The surface this antibody covers spans parts of two helices, the neighbouring strands and the loops between them, and it mixes lysines and glutamates with exposed backbone and hydrophobic side chains. It belongs to a Nitrospirota protein annotated as a transcription regulator with an AsnC/Lrp ligand binding domain.

The target sequence: MARVYLLANVLPGKDVSIRDTMRGIKGVVNADVVTGHYDIIAVIEAENTSEIFDKILKKIRLIKGINRTETFVAVE

The starting antibody Fv: VH: QVQLVQSGAEVKKPGASVKVSCKASGYTFTSYHIHWVRQAPGQGLEWMGRIIYYNGDTKYAPRLQDRVTMTRDTSTSTVYMELSSLRSEDTAVYYCARDDYSGREYWGQGTTVTVSS VL: DVVMTQSPLSLPVTLGQPASISCKSSQSLDLSVVGDILNWFQQRPGQSPRRLIYEISSRDSGVPDRFSGSGSGTDFTLKISRVEAEDVGVYYCMQTSQFPYTFGQGTRLEIK

Predicted structure:
Amino acid sequence: MARVYLLANVLPGKDVSIRDTMRGIKGVVNADVVTGHYDIIAVIEAENTSEIFDKILKKIRLIKGINRTETFVAVE
Amino acid sequence: QVQLVQSGAEVKKPGASVKVSCKASGYTFTSYHIHWVRQAPGQGLEWMGRIIYYNGDTKYAPRLQDRVTMTRDTSTSTVYMELSSLRSEDTAVYYCARDDYSGREYWGQGTTVTVSS
Amino acid sequence: DVVMTQSPLSLPVTLGQPASISCKSSQSLDLSVVGDILNWFQQRPGQSPRRLIYEISSRDSGVPDRFSGSGSGTDFTLKISRVEAEDVGVYYCMQTSQFPYTFGQGTRLEIK
């Protein structure tokens, strides 16, 4: 079991729609609009990190309106 | 190993409702989607809708939208499909299917629902 | 709704020979963030359906490499390079590009 936290900046006015899109992607356990330096935080879970990077993050990157992302792999 | 076990066969009269359960066993991720698909005798497959397990979000086929409800109970790892105002045309085998990120799909054994006057 | 049209509806094949099944959509299927665009299913006699192919050409886990999918736009194909006796059944395509998801009417593969 692997877990990744994805932090995203999005185009103005797109926070809710992109969060809702992320919530519909298989492997995304949760996504929230947040305050601070990033607009959205998503929690991603899969059998292993290669599934997350090769499949799930690939789908997230198809979403129009994401400016940048940063990923953190859970080590526990 | 993941298994989907569905509730047993049902015989109903027109106008009644049916609620079919689909219980996941083995390890399951909270991020998967459950689809319901039905198959009338001698016919092809019809997608009825899907529920996103972790948040309960649903999408229904428009032809069934007024009569179908899908819910889940995370404490028992079970999803439900309820179809109301039954007609003879609703006689079918009802399948639940799990769809996830891994390129694996698991199907329940099917639940036969017979609607007869 | 997107209508999926399969051909042929009945496909008798000699063991060891190739088989090809066509699936055409009533409108172009776009890449879907949440769906797999086009999928192929097999239903053996008396069994639940089983997915063979997702995202047009990706094989599901445990599916033999004699099965392959291809296509784009409105025209999609499932190929079996060498039909085996265990391949008898009905094959369905399913679009998951937009709601509601829709199946083709099925292709019955039989050994002649």
């Amino acid at each position: 079991m692997a877990r990744v936290y994805l932090l995203a900046n999005v185009l103005p006015g797109k926070d809710v729609s992109i969060r809702d899109t992320m919530r519909g992607i298989k492997g995304v356990v949760n996504a929230d609009v947040v305050t601070g330096h990033y607009d959205i935080i998503a929690v991603i879970e899969a059998e292993n990190t290669s599934e997350i990077f090769d499949k799930i993050l690939k789908k997230i990157r198809l979403i129009k309106g994401i400016n940048r992302t940063e990923t953190f792999v859970a080590v526990e | 190993q993941v298994q989907l076990v569905q509730s047993g066969a049902e015989v109903k009269k027109p106008g009644a409702s049916v609620k079919v359960s689909c219980k996941a066993s083995g390890y399951t991720f909270t991020s998967y989607h459950i689809h319901w698909v039905r198959q009338a005798p001698g016919q092809g497959l019809e997608w009825m809708g899907r529920i996103i397990y972790y948040n309960g979000d649903t999408k229904y086929a428009p032809r069934l939208q007024d009569r179908v409800t899908m819910t889940r109970d995370t404490s028992t790892s079970t999803v439900y499909m309820e179809l109301s105002s039954l007609r003879s045309e609703d006689t079918a085998v009802y399948y639940c299917a799990r769809d996830d990120y891994s390129g694996r799909e698991y199907w329940g054994q099917g639940t036969t629902v017979t609607v007869s006057s | 709704d997107v209508v999926m049209t399969q051909s042929p509806l009945s496909l008798p094949v000699t063991l060891g020979q190739p088989a090809s099944i066509s699936c055409k959509s009533s409108q172009s299927l776009d890449l879907s963030v949440v769906g797999d665009i086009l999928n192929w299913f097999q239903q053996r006699p008396g069994q639940s359906p089983r997915r063979l192919i997702y995202e047009i050409s990706s094989r599901d886990s445990g599916v033999p490499d004699r099965f392959s999918g291809s296509g784009s736009g409105t025209d999609f194909t499932l190929k079996i390079s060498r039909v085996e006796a265990e391949d008898v059944g009905v094959y369905y395509c399913m679009q998951t590009s937009q709601f509601p998801y829709t199946f083709g009417q099925g292709t019955r593969l039989e050994i002649k």

Binder residues carry H: for the heavy chain or L: for the light, and target residues have no prefix. Numbering is sequential along each chain. Each candidate makes two swaps in the parent, the best design so far. All the structures and binding outcomes here come from computation, and none has been measured.

In the model, does H:S31->D/L:E55->Y tighten or loosen the complex? It loosens it greatly. In the parent, H:S31 in CDR-H1 rests against G27 and V29, while L:E55 in CDR-L2 forms a salt bridge with K59. The candidate has no reliable structure, but tyrosine cannot replace that charge pair, and aspartate may be costly to bury.

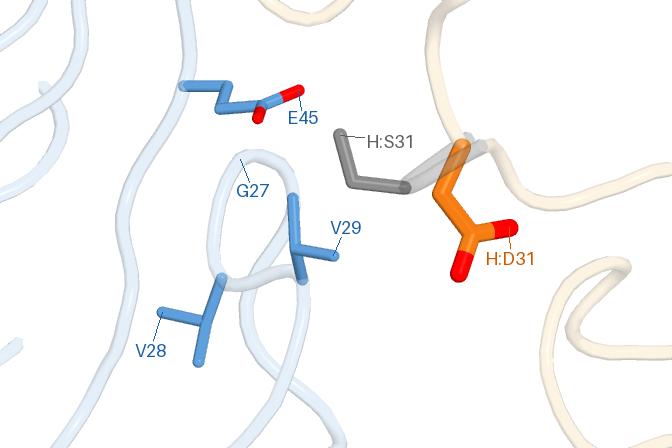
H:S31->D overlaid near G27, V28, V29 and E45, with the old side chain gray, the new one orange and target residues blue. In every panel, a dashed line is a polar contact in that particular model; the text counts only contacts that most of the models share.

How does H:Y54->F/L:L31->R bind compared with the parent? About equally well, the model predicts, so the parent stays. H:F54 in CDR-H2 touches V29 and N30 as the tyrosine does, suggesting that the hydroxyl is dispensable. L:R31 in CDR-L1 keeps leucine's contact with L62, plausibly through its carbon stem. Elsewhere, H:H33 loses its hydrogen bond to the G24 backbone.

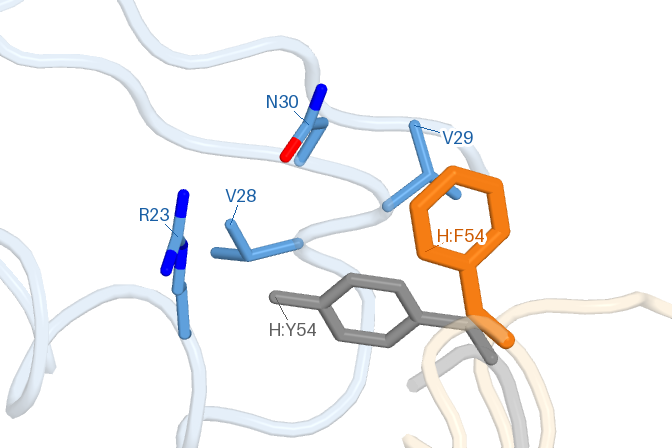
H:Y54->F beside R23, V28, V29 and N30.

True or false: would H:D99->W/H:S102->Q favor binding? False; predicted binding is far weaker. Both positions lie in CDR-H3, where the parent's H:D99 makes a salt bridge with K26 and the backbone of H:S102 hydrogen-bonds to K55. The model cannot place this candidate with confidence. Trading the lysine's small acidic partner for a bulky neutral ring is a likely cause.

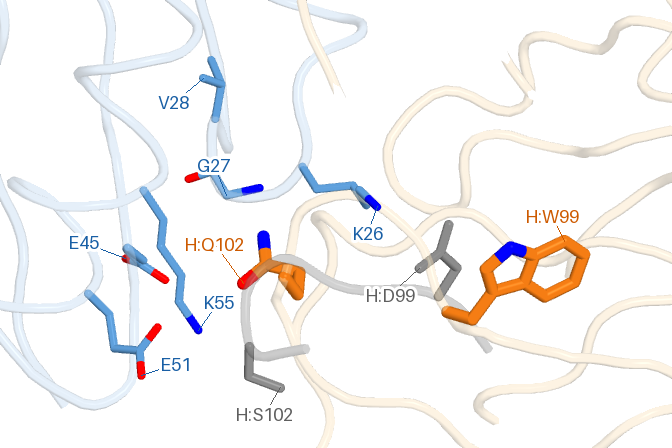
H:D99->W and H:S102->Q overlaid near K26, E45, E51 and K55.

Does H:D99->W/H:G103->W make the modelled complex tighter or looser? Much looser, with no dependable binding geometry. The acid facing K26 is gone again, and another tryptophan replaces a CDR-H3 glycine that only grazes K55. Two large setbacks sharing H:D99->W point toward the salt bridge, although neither tests it alone.

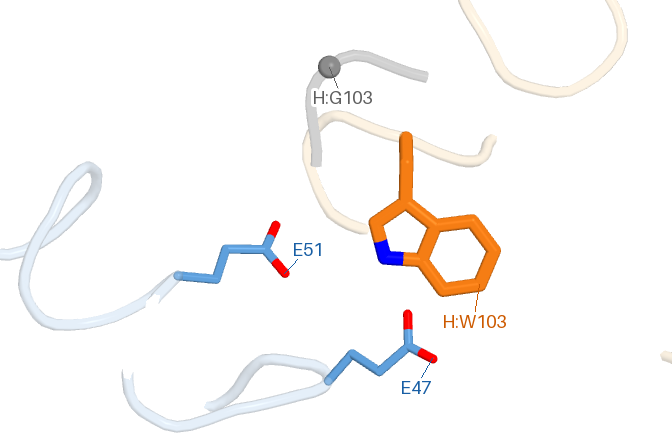
H:G103->W with E47 and E51.

How does H:Y101->F/L:V33->T compare with the parent? It is predicted to bind more weakly, and its placement is uncertain. H:Y101 in CDR-H3 nestles among K26, A46, E51 and I56 and hydrogen-bonds to the E47 backbone. L:V33 in CDR-L1 meets I25, L62 and I63. One swap removes a hydroxyl that looks useful, and the other brings one to a greasy patch, so either could hurt.

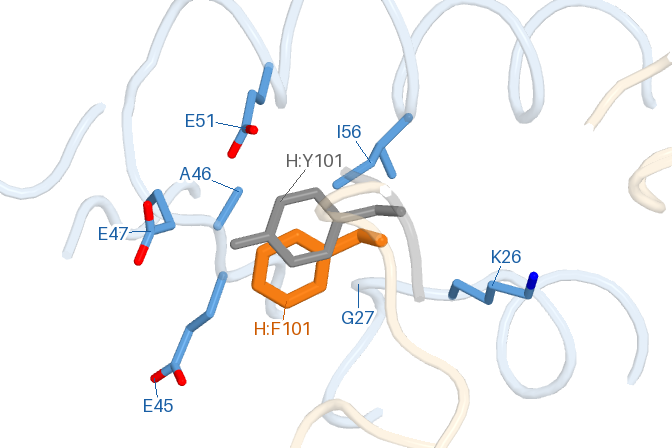
H:Y101->F among K26, A46, E47, E51 and I56.

Is it true that H:Y101->K/L:V34->Q would help binding? No; the model strongly disfavors it and settles on no trustworthy arrangement. Lysine gives up the tyrosine's broad ring and would put a positive charge near K26. Glutamine may also be an awkward replacement in CDR-L1, where the compact L:V34 lies against G24.

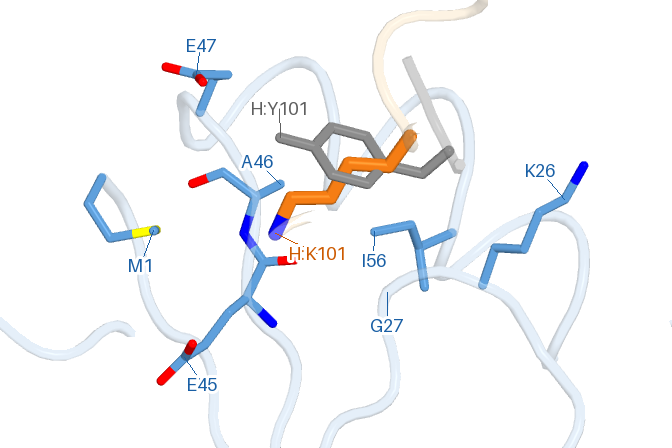
H:Y101->K overlaid near K26, A46, E47 and I56.

Does H:T30->Q/L:G35->A tighten or loosen the computed complex? It loosens it, leaving the new contacts unclear. H:T30 in CDR-H1 has no consistent partner in the parent, whereas the backbone of L:G35 in CDR-L1 hydrogen-bonds to K59. Glycine allows backbone shapes that other residues resist, so even a methyl group might disturb that bond.

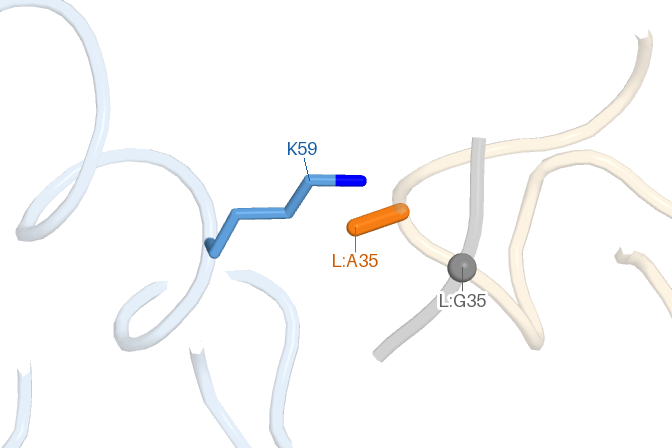
L:G35->A overlaid next to K59.

What happens to binding with H:H33->F/L:G35->L? It is expected to weaken, and no reliable structure emerges. H:H33 in CDR-H1 leans on K26 and hydrogen-bonds to the G24 backbone, a bond that a phenyl ring cannot make. The glycine facing K59 is also replaced again, so the cost cannot be assigned to one swap.

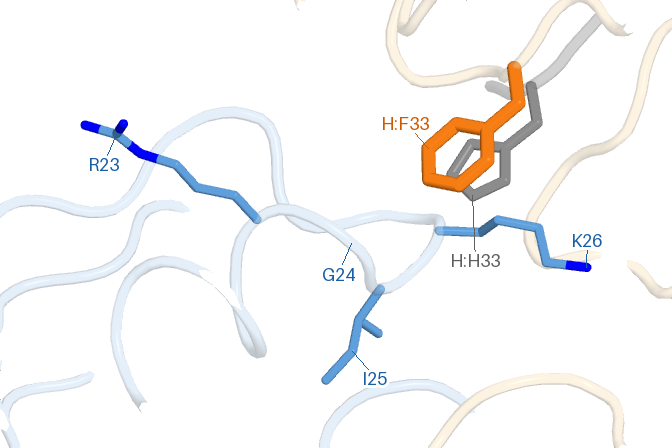
H:H33->F alongside R23, G24, I25 and K26.

True or false: would H:N55->F/L:L31->E favor binding? True, in the model, and this candidate becomes the parent. In CDR-H2, H:N55 hardly reaches R23, but phenylalanine lies across R23, V29 and N30, plausibly covering unused surface. L:E31 keeps the L62 contact. Elsewhere, H:Y101 gains a hydrogen bond to E51, H:Y54 lets go of N30, and the framework's L:R51 no longer sits close to the like-charged K26. Both packing and electrostatics may contribute.

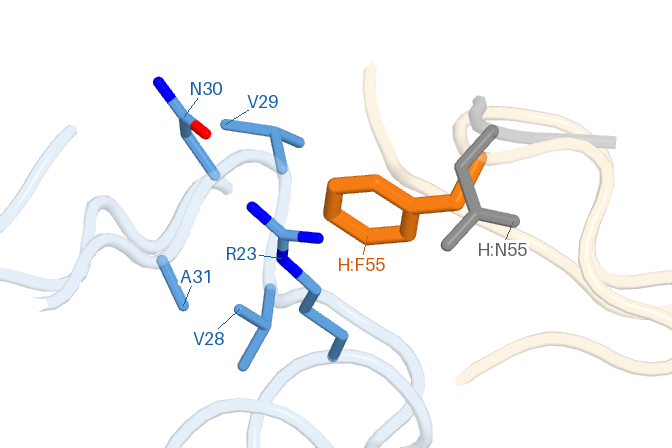
H:N55->F with R23, V29, N30 and A31.

Does H:Y54->I/L:T96->S tighten or loosen the predicted complex? It tightens it, and both swaps carry forward. Isoleucine keeps the tyrosine's contact with V29, so a smaller hydrophobic side chain seems sufficient beside H:F55. Position L:96 in CDR-L3 has no lasting target contact before or after. H:S31 gains a hydrogen bond to the G27 backbone, which suggests that the benefit may be indirect.

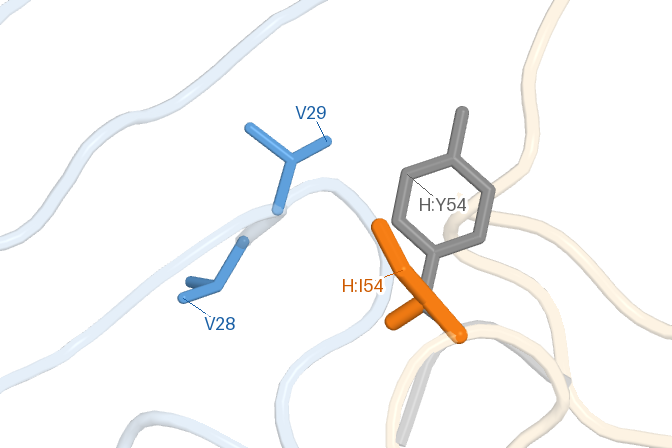
H:Y54->I next to V28 and V29.

How does H:F55->W/L:G35->S bind relative to the new parent? Far more weakly, by prediction. Tryptophan keeps the phenylalanine's partners and even adds a hydrogen bond to the R23 backbone. In CDR-L1, however, L:S35 and L:S32 lose the backbone bonds to K59, L:E31 leaves L62, and the T21 contact passes from L:V33 to L:V34. That pattern casts suspicion on the glycine swap without clearing the tryptophan.

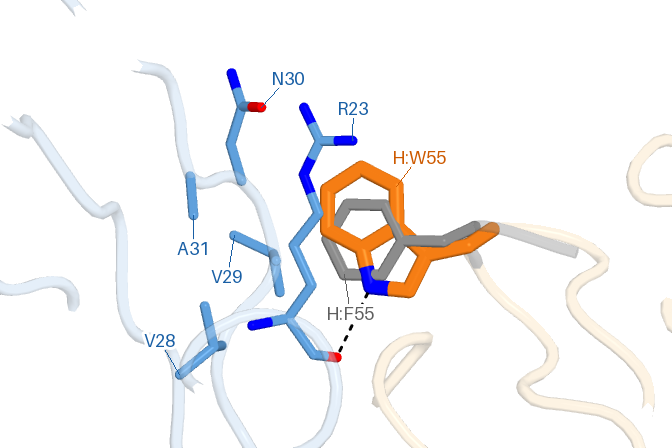
H:F55->W beside R23, V29, N30 and A31.

Is it true that H:D57->N/L:D60->A would strengthen binding? No; computed binding falls sharply, and the binder's position becomes uncertain. Neither H:D57 in CDR-H2 nor L:D60 in CDR-L2 steadily touches the target in the parent, so direct contacts do not explain the result.

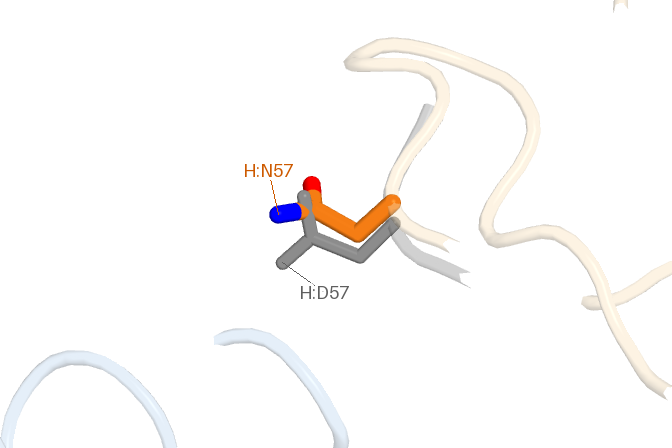
H:D57->N in overlay, with no target residue close enough to draw.

In the model, does H:D100->Y/L:S32->G tighten or loosen the complex? It loosens it. Position H:100 in CDR-H3 only brushes K26 with either side chain. In CDR-L1, the backbone bond from L:S32 to K59 disappears, perhaps because glycine makes the loop too flexible. The H:S31 bond to G27 gained earlier also goes, as do the H:H33 bond to G24 and the H:F29 contact with A46, while L:R51 is again close to K26.

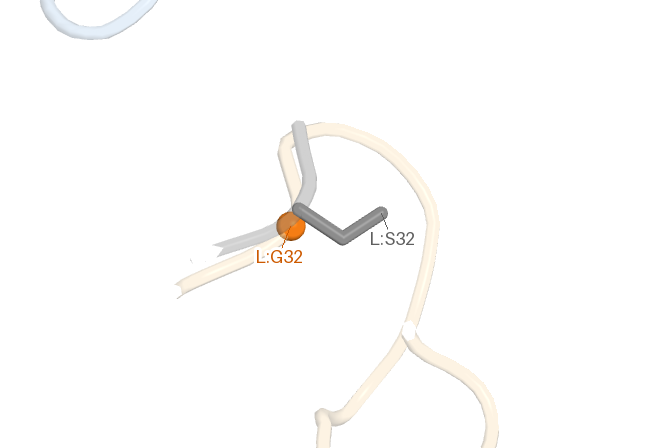
L:S32->G, with no target residue within drawing range.

How does H:S31->I/L:E55->G fare against the parent? Its predicted binding is much weaker, and it docks differently. H:S31 hydrogen-bonds to the backbone of G27 and V28, whereas isoleucine ends up against F53, T71 and V73. Glycine at L:55 gives up the K59 salt bridge and merely skims L62. Losing either polar anchor could unseat the binder.

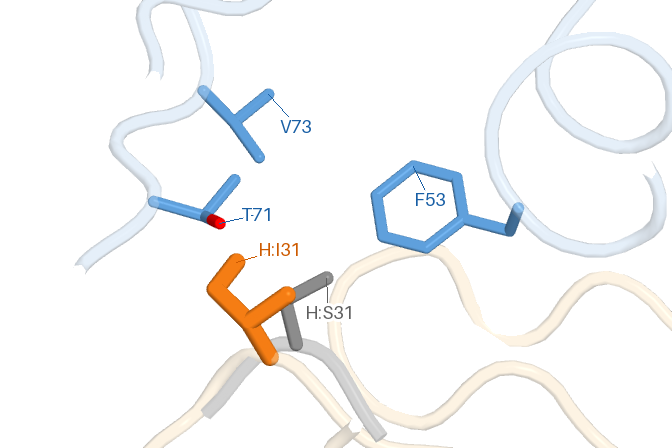
H:S31->I in overlay with F53, T71 and V73.

True or false: would H:F29->S/L:D60->A favor binding? True, according to the model, and this becomes the parent. In CDR-H1, H:F29 rests on M1, A46 and E47, while serine instead hydrogen-bonds to E45. H:T30 gains a bond to the E45 backbone, and H:S31 trades one bond to G27 for contact with V29. The smaller residue may let the loop settle closer. L:A60, like the aspartate, makes no steady contact. Its presence here hints that H:D57->N was behind the earlier setback.

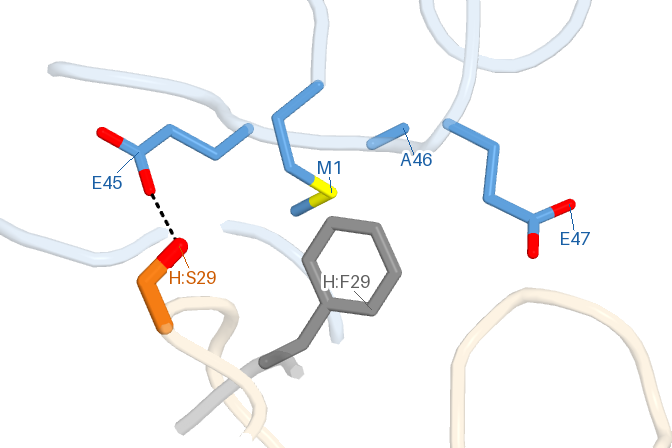
H:F29->S near M1, E45, A46 and E47.

Does H:T30->K/L:Y101->F tighten or loosen the modelled complex? It loosens it greatly. H:T30 now sits against M1 and E45 and bonds to the E45 backbone, and lysine keeps none of this. Position L:101 in CDR-L3 has no stable target contact in either form. H:S31 loses its backbone-to-backbone bond with G27, and H:Y101 loses its E51 bond and I56 contact. New contacts from H:Y101 to G27 and L:Y54 to K55 apparently do not compensate.

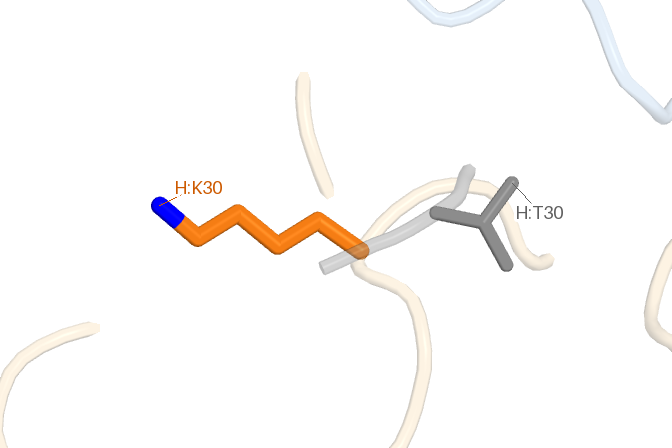
H:T30->K in overlay, with no target residue near enough to show.

The best design overall carries H:F29->S/H:Y54->I/H:N55->F/L:L31->E/L:D60->A/L:T96->S. It is predicted to bind far better than the starting antibody, and its interface is modelled with confidence.

The final sequences: VH: QVQLVQSGAEVKKPGASVKVSCKASGYTSTSYHIHWVRQAPGQGLEWMGRIIYIFGDTKYAPRLQDRVTMTRDTSTSTVYMELSSLRSEDTAVYYCARDDYSGREYWGQGTTVTVSS VL: DVVMTQSPLSLPVTLGQPASISCKSSQSLDESVVGDILNWFQQRPGQSPRRLIYEISSRASGVPDRFSGSGSGTDFTLKISRVEAEDVGVYYCMQSSQFPYTFGQGTRLEIK

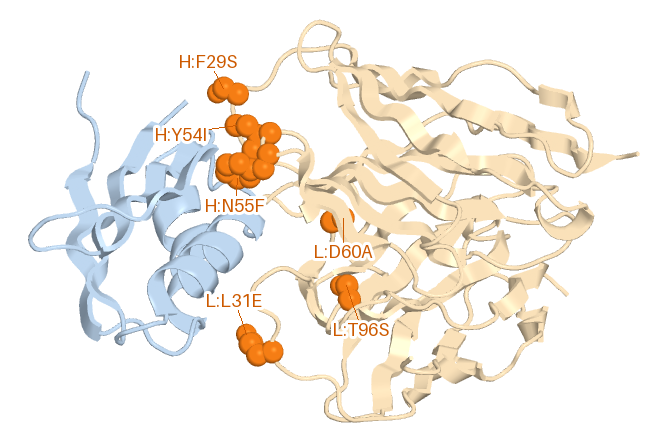
The final complex, with the target pale blue, the binder pale orange and side chains that differ from the start as orange spheres.

So what does this target want? Because the swaps come in pairs, each position's role is an inference. The predictions favor acidic partners for its lysines: H:D99 and L:D36 for K26, and L:E55 for K59. They also favor a CDR-L1 that offers its backbone to K59, with serine at L:32 and glycine at L:35, while the hydrophobic L:V33 covers T21, I25, L62 and I63. Position L:31 appears tolerant of either charge.

On the heavy chain, the predictions favor small polar residues at H:29, H:30 and H:31 for hydrogen bonds to E45, G27 and V28, and histidine at H:33 facing G24. A compact hydrophobic residue at H:54 and phenylalanine at H:55 suit the surface around V29, and tyrosine at H:101 supplies both a ring and a hydroxyl. They argue against removing the salt bridges, giving L:35 a side chain, or putting lysine at H:30 or H:101, and they suggest caution even with residues such as H:D57 that make no steady contact.